# Editing a minibinder against a DUF2334 domain-containing protein

The target is a DUF2334 domain-containing protein from Myxococcota, possibly a single domain of it: MRIHVSIHDVSPVFAEEVEAALAYCRQAGVVPTLLVVPNFHGQWPLSHHPDFCARLRKLQGQGHEIFLHGLTHQSRTQPPSKRVTHHAPTLRPSQPTGLSWHFAQRMVSNYEAEFFDLSLAEADERLQQGIETFNLVGLQVHGFIPPAWSMPCWMLSLLAKHGFSFTEDHTTIYNPCIGLKKKSVVLNYATRSPARLLSTAAYCRLMRHAHRITPLRFVIHPTDMRYVLIRHEIERFLKWGKGAFVPKGEDLFAYS

The starting design is a 91-residue minibinder: MRRREDEEETYVFVEINDDDVTIEERRGPRIPRPKEYFSRKAGATPEEREEVIRLAKEYKKARTPEEKARIRRELRRLVAKILEEMRRRRR

The two are predicted to dock like this:
Amino acid sequence: MRIHVSIHDVSPVFAEEVEAALAYCRQAGVVPTLLVVPNFHGQWPLSHHPDFCARLRKLQGQGHEIFLHGLTHQSRTQPPSKRVTHHAPTLRPSQPTGLSWHFAQRMVSNYEAEFFDLSLAEADERLQQGIETFNLVGLQVHGFIPPAWSMPCWMLSLLAKHGFSFTEDHTTIYNPCIGLKKKSVVLNYATRSPARLLSTAAYCRLMRHAHRITPLRFVIHPTDMRYVLIRHEIERFLKWGKGAFVPKGEDLFAYS
Amino acid sequence: MRRREDEEETYVFVEINDDDVTIEERRGPRIPRPKEYFSRKAGATPEEREEVIRLAKEYKKARTPEEKARIRRELRRLVAKILEEMRRRRR
Repeated sequence: MRIHVSIHDVSPVFAEEVEAALAYCRQAGVVPTLLVVPNFHGQWPLSHHPDFCARLRKLQGQGHEIFLHGLTHQSRTQPPSKRVTHHAPTLRPSQPTGLSWHFAQRMVSNYEAEFFDLSLAEADERLQQGIETFNLVGLQVHGFIPPAWSMPCWMLSLLAKHGFSFTEDHTTIYNPCIGLKKKSVVLNYATRSPARLLSTAAYCRLMRHAHRITPLRFVIHPTDMRYVLIRHEIERFLKWGKGAFVPKGEDLFAYS
Repeated sequence: MRRREDEEETYVFVEINDDDVTIEERRGPRIPRPKEYFSRKAGATPEEREEVIRLAKEYKKARTPEEKARIRRELRRLVAKILEEMRRRRR
């Protein structure tokens, strides 16, 4: 059994919540991967927060893996002016535009699926900016995780060409550089409503047993720290999984 | 009726499970290698990727369960070696 733990949406805006999540992981002897957003919602650029960046560099030096988590964790503010065509078998036949684009973004991701509808040039530009930001603030990166686990299928090729050796979507982890994929169940809490909070807590209690078939991904968001129920669920999961935690996403490709 | 030979490429992904190896092919636009690679540590070499794909194709061509099992074990060892080398390159 192998379980990878990650803290998503790591940004200065959530500094206190990130530290709380780290404390739960530390109590359980877990070294989570940190999915760092270079400029959360366009208002929290890493370069303006040197104390937070120093903290991240210390964490990376202590063995924490750091991944690039989009650029802003925010979709474009306007729909694309023309359709973006994708050739991968898992892509939509066409992308919505206009009012239907606004409906799709709201219903699927609440405008958090940053890479969902980008052209190749737009995706490449955002990747380059994120990499440049990490270089500027002294962070090494070899993995990219799309916000909302949503990206065009050809994004895997682009990630490989940039040398990213790890990425993932809702069902699957990938090493784009060598062409590996593996199914992996993701356990994640949703805090947008009480119904989602309870249903995802129940899902995580049941689906942790999928470890018999696939490796597990356990995801913590900083906002999870704001809910007593979810903090208890996280603590219980970390105790339950003791001895199975791996520090790097790529360790989920290891064969037993 | 000329082909536009540089506009699409095929990407191959290999999944190695306990009892099977599968290959998925995906088509997409041709993506030129970026001139500015900002990470100092490359992920994997083209040779490493090609070797993984080659063994996975050999698995699919194998005729007996014993031969499939042998190739699957060899593929697992290759991937473990590549992943370890990638970690070393990042240090």

The site centres on the target's G179 to K183 strand, which pairs with the binder's first strand. Beside it lie the largely nonpolar target residues L156, Y174, P176, C177 and I178. A long binder loop reaches the target helices bearing I131 and K161, while the binder's second helix runs past target H142, E250 and Y255. All structures and binding changes here are computed predictions, not observations.

## Step 1: P29->M/F38->L/A44->F

For this variant, predicted affinity falls relative to the running best, here the starting design. Binder position 29 moves from target W154 to L120, and position 38 from target I131 to A160 and K161. The larger F44 reaches the same target residues as alanine, C177 and I178. Binder E15 and I31 also lose hydrogen bonds, suggesting a less favorable fit overall. The edits are dropped.

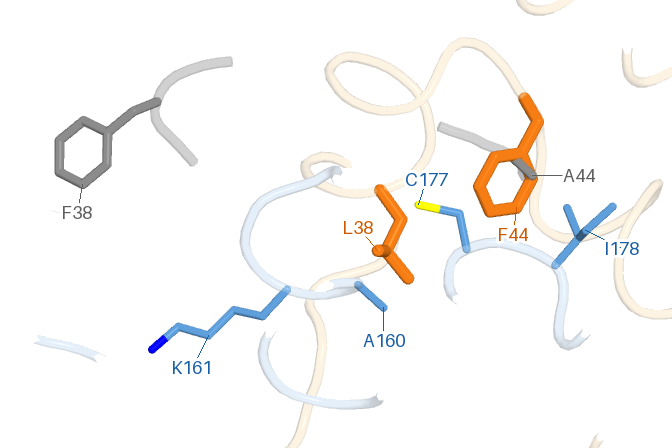
F38->L and A44->F near target A160, K161, C177 and I178, with the old binder laid onto the new pose, old side chains gray, new ones orange and target residues blue. The close-ups each come from a single predicted structure, whose polar contacts are dashed; the text follows the consensus of the predictions, so the two can differ.

## Step 2: P34->M

The predicted binding call for P34->M is no change. In the binder loop, proline rests against target K161 and H162. The longer methionine keeps H162 and exchanges K161 for D124 and L158, apparently an even trade. Proline stays.

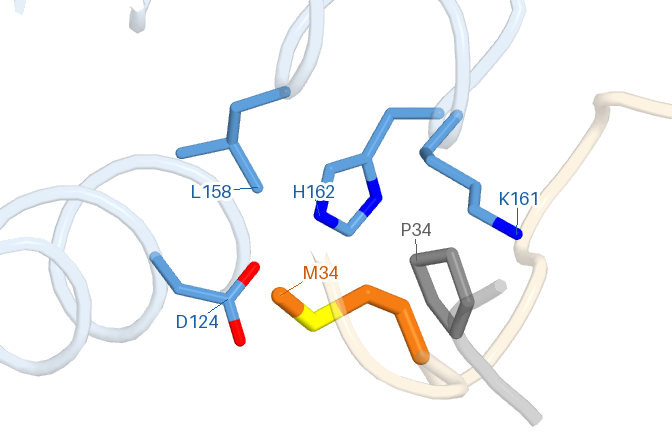
P34->M with target D124, L158, K161 and H162.

## Step 3: V14->I/I31->N/R76->I

This variant performs far worse than the running best in the model, which cannot place it reliably on the target. Before the edits, binder V14 pairs through its backbone with target G179 and K181, I31 lies against target L120, S157, L158 and K161, and R76 against target Y255. With no trustworthy new contacts, the cause is unresolved, and the set is discarded.

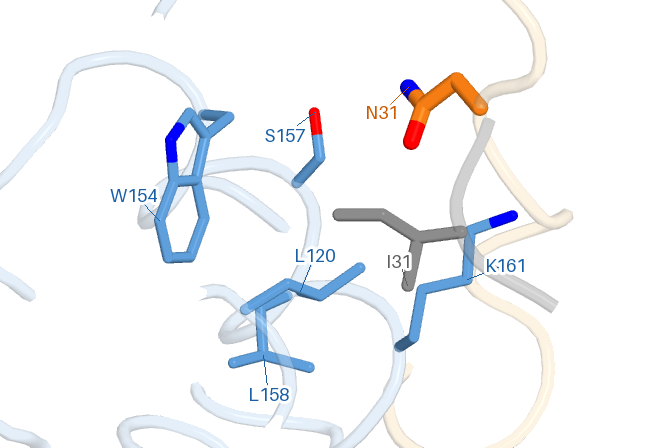
I31->N laid onto the earlier pose, near target L120, S157, L158 and K161.

## Step 4: E9->S/F13->Y/R26->L

These edits, placed in the running best, leave predicted binding where it was. On the binder's first strand, Y13 keeps phenylalanine's contacts, including target L156, Y174 and K181, so there seems to be room for a hydroxyl. Binder L26 gives up arginine's hydrogen bond to target Y174, but also removes a positive charge near target K181, which may compensate. Binder position 9 is peripheral either way. None is kept.

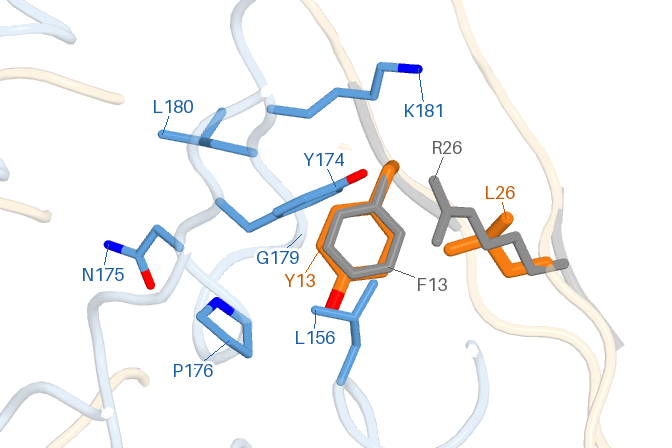
F13->Y and R26->L with target L156, Y174, P176 and K181.

## Step 5: V14->T/I31->D/S39->N

Next to the running best, this variant is predicted to bind equally well. Binder T14 preserves the strand pairing, which uses backbone atoms. Binder D31 loses most of isoleucine's packing but forms a salt bridge with target K161, and binder R33 gains one with target D124. Charge pairing may thus replace nonpolar contact in this loop. Binder position 39 stays off the target, and the running best stands.

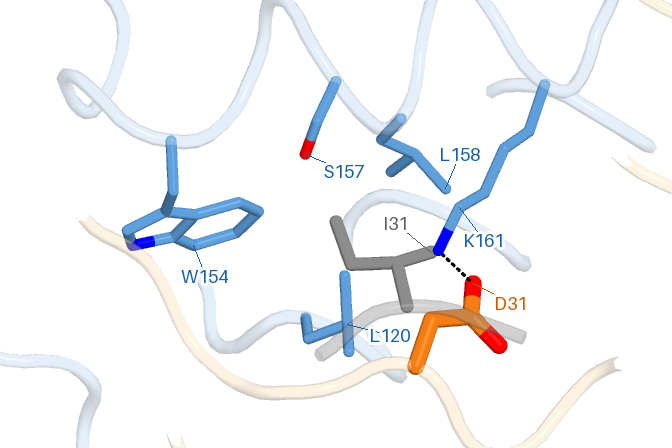
I31->D with target L120, S157, L158 and K161.

## Step 6: E15->R/R49->M/R90->Y

Predicted affinity falls steeply for this variant, and its placement is uncertain. Binder E15 had lain along target K181 to K183, where arginine could be repelled. The other edits remove binder R49's hydrogen bond to the target P176 backbone and binder R90's salt bridge to target E250. Any of these could matter, and all are dropped.

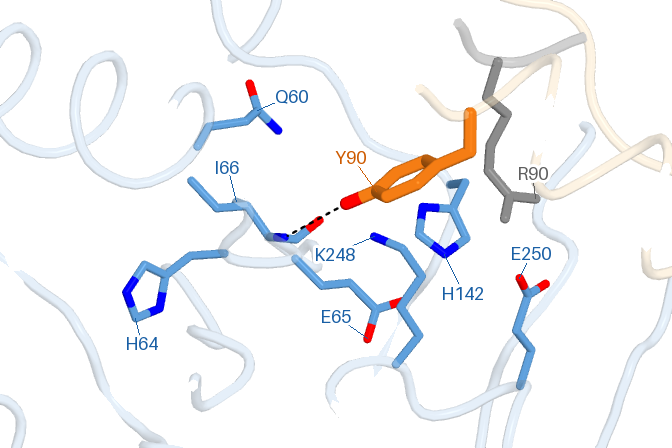
R90->Y near target H142, K248 and E250.

## Step 7: E9->K/F13->Y/R26->H

The computed binding call for this set is no change. Binder Y13 still meets target L156, Y174, G179 and K181, though no longer P176 or L180. Binder H26 only grazes target L156, and K9 finds no lasting partner. As in step 4, the binder seems able to spare R26's hydrogen bond to target Y174. The edits are not adopted.

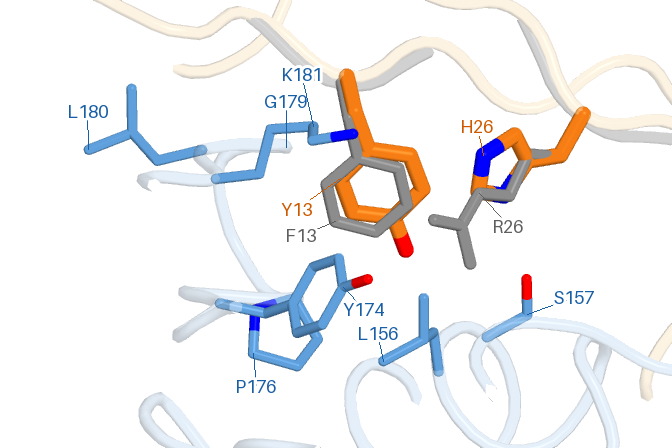
F13->Y and R26->H with target L156, Y174, G179 and K181.

## Step 8: M86->A

The M86->A variant performs on par with the running best in the prediction. On the binder's second helix, methionine only brushes target S165 and N175, and alanine makes no steady contact, so there is probably little to lose. Methionine remains.

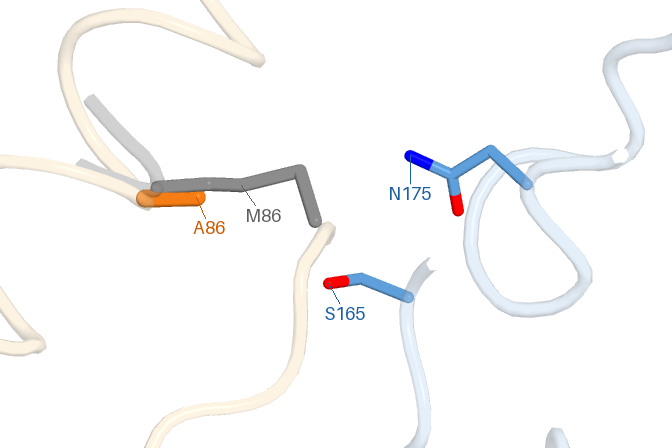
M86->A near target S165 and N175.

## Step 9: F38->N

F38->N leaves modelled binding where it was. The binder loop gives up an aromatic contact with target I131, while asparagine's amide hydrogen-bonds to the target H162 backbone. Binder Y11 also picks up target W154. These changes appear to balance, and phenylalanine stays.

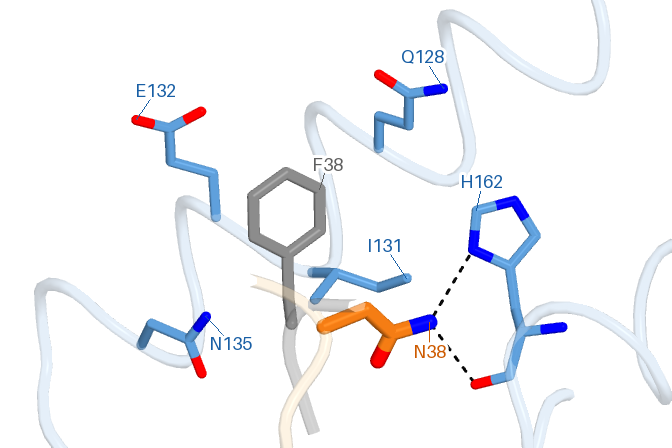
F38->N with target I131, E132 and H162.

## Step 10: F38->N/R49->F/R90->A

Next to the running best, this variant is predicted to bind worse. On the binder's first helix, F49 touches target I178 and G179 but cannot supply arginine's hydrogen bond to the P176 backbone. Binder A90 reaches neither target H142 nor E250. Since F38->N is neutral alone, the lost arginines are the likelier cause, although binder N38 now only skims target K161. The set is dropped.

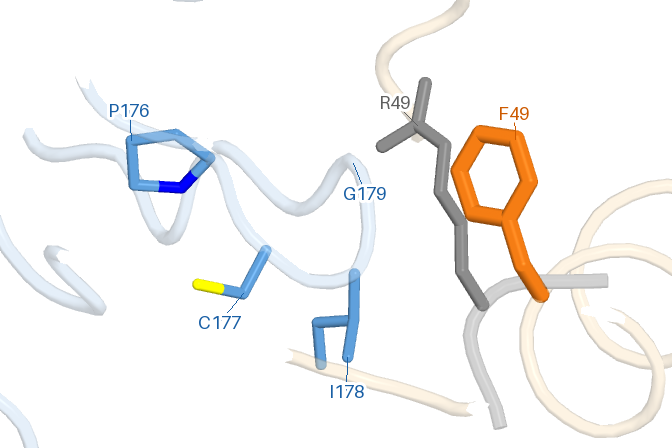
R49->F with target P176, C177, I178 and G179.

## Step 11: E9->H/Y11->S/E15->Y

Computed affinity falls sharply for this variant. Binder Y15 lies along target K181 to K183, but lacks glutamate's charge and its hydrogen bond to the K183 backbone. Binder S11 replaces ring packing on target S157 with a hydrogen bond, and H9 makes no steady contact. Binder F13 and R26 both lose packing on target Y174, suggesting that the binder's strands sit less snugly. Nothing is carried forward.

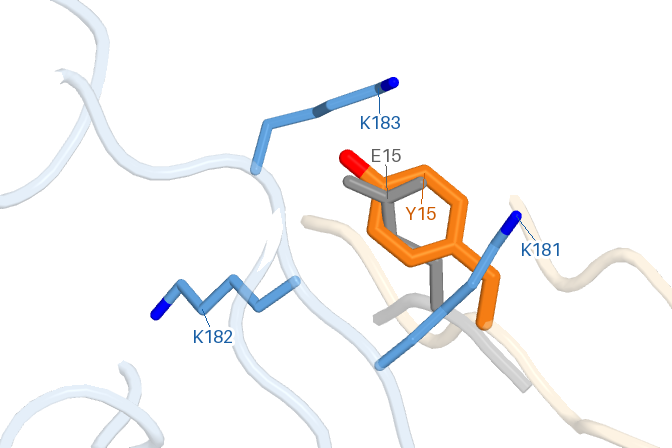
E15->Y with target K181, K182 and K183.

## Step 12: V12->L/I16->K/R76->V

The predicted call for this set is a large loss. Binder position 12 grazes target G179 before and after. Binder K16 settles against target Y255, while the short V76 nearly loses that ring. Lysine may be unwelcome so near target K181 and K182, but the modest contact changes do not explain the size of the loss. The edits are discarded.

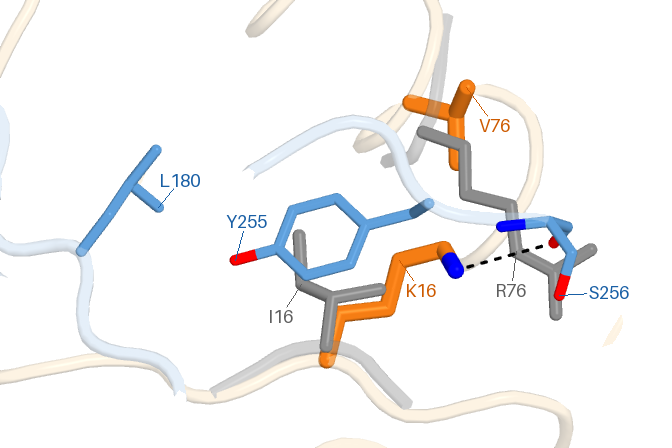
I16->K and R76->V with target L180, Y255 and S256.

## Step 13: F13->L/E24->P/L83->V

This variant performs far worse in the model, with no dependable binding position. Binder F13 had covered the patch around target L156 and Y174, and binder L83 was marginal to the interface. Proline at binder position 24 removes the salt bridge to target K181 and could distort the binder's second strand, though no edit is isolated. The running best stands.

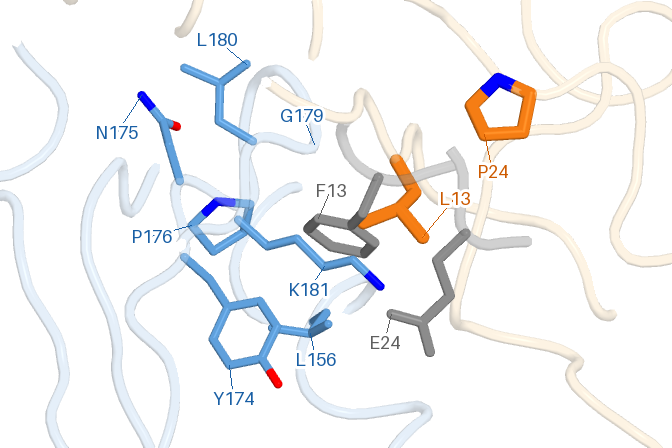
F13->L and E24->P with target L156, Y174 and K181.

## Step 14: E15->N/D18->I/G28->H

These edits shift predicted binding strongly and unfavorably. The neutral binder N15 retains only target K181. Binder I18 and H28, at previously unengaged positions, reach target I213 and S157 respectively, but binder R26 loses target Y174 and binder P29 loses target W154. The new contacts may come at the expense of the original fit, and the set is dropped.

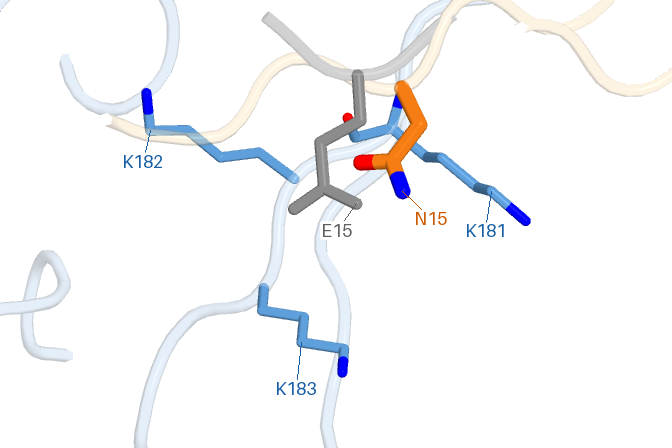
E15->N with target K181, K182 and K183.

## Step 15: Y37->E/K41->R/L83->E

Next to the running best, this variant is predicted to bind better. Binder K41 had no steady contact, whereas R41 lies against target I131 and F164 and hydrogen-bonds to the backbone of target V141 and H162. Arginine's branched tip suits such a cluster of backbone carbonyls. Binder E37 stays off the target and E83 remains marginal. Binder R90 trades its salt bridge with target E250 for hydrogen bonds to target H142 and the G163 backbone. R41 is a plausible contributor, but is not tested alone. All three edits enter the running best.

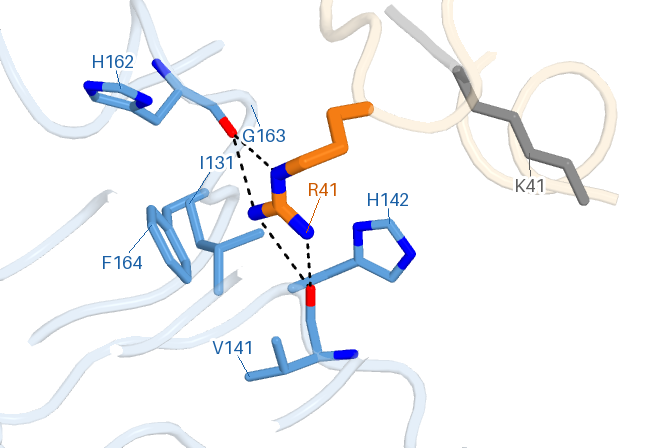
K41->R with target I131, V141, H162 and F164, the old binder laid onto the new pose.

## Step 16: P34->M

Predicted affinity stays level for P34->M in the new running best. Binder P34 now only brushes target K161, and methionine makes fuller contact. Binder R49 regains its hydrogen bond to the target P176 backbone, while binder F13 loses target L180. The exchange again looks even, and proline stays.

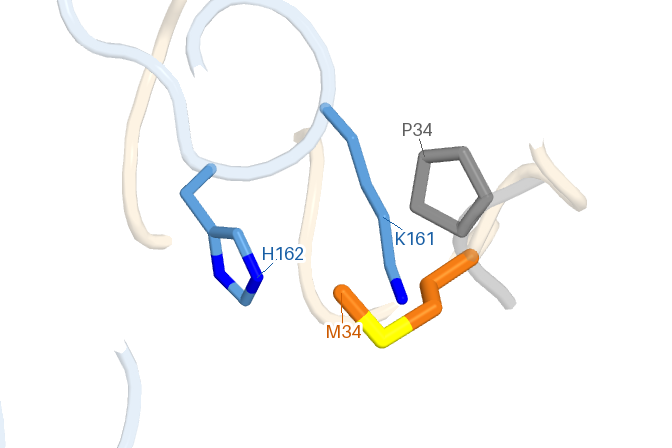
P34->M with target K161 and H162.

## Step 17: F13->L

The predicted call for F13->L is a gain. Binder L13 keeps target L156, Y174, G179 and K181, giving up L180. Nearby, binder Y11 gains packing on target L156 and P176 and a hydrogen bond to the P176 backbone, so the smaller leucine may let it settle in. This comes despite binder E15 losing its bond to target K183. The result points to the companion edits in step 13 as the trouble there, although the background differs. The edit is kept.

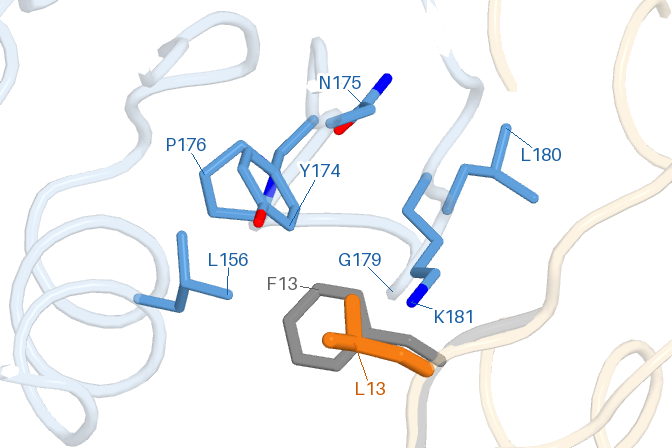
F13->L with target L156, Y174, P176 and K181.

## The resulting design

The overall best carries F13->L/Y37->E/K41->R/L83->E: MRRREDEEETYVLVEINDDDVTIEERRGPRIPRPKEEFSRRAGATPEEREEVIRLAKEYKKARTPEEKARIRRELRRLVAKIEEEMRRRRR

It is predicted to bind far better than the starting design, with a confidently modelled interface.

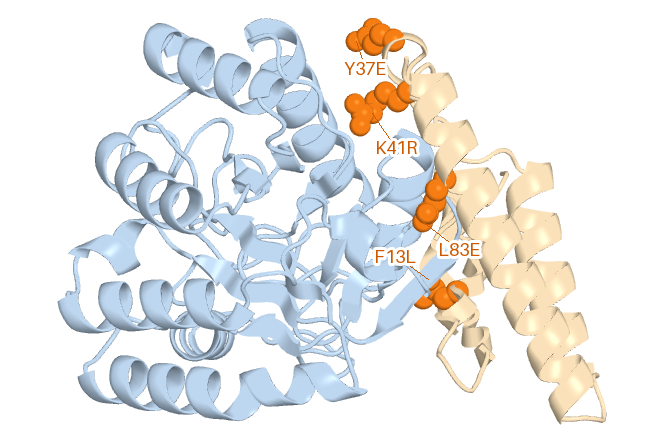
The whole final complex, with the target pale blue, the binder pale orange and side chains that differ from the start as orange spheres.

## What this target wants

The predictions favor a binder strand paired through position 14 with target G179 and K181. Beside it, binder position 13 suits a nonpolar side chain against target L156 and Y174. Leucine is preferred to phenylalanine there, with binder Y11 covering target P176.

Around that core, the favored design directs binder R41, R49 and R90 toward target backbone near H162, I178 and G163 respectively. It keeps acidic binder E15 and E24 near target K181, and binder I16 and R76 against target Y255. Every variant replacing E15, E24, I16, R49, R76 or R90 is predicted to bind worse, but each carries other edits too, so these are cautions rather than proven requirements.

Binder positions 26, 31, 34, 38 and 86 tolerate some substitutions without predicted gain. The predictions argue against removing the acid beside the target's lysines, placing proline at binder position 24, stripping the helix arginines, or adding peripheral contacts that loosen the binder's strands from target Y174.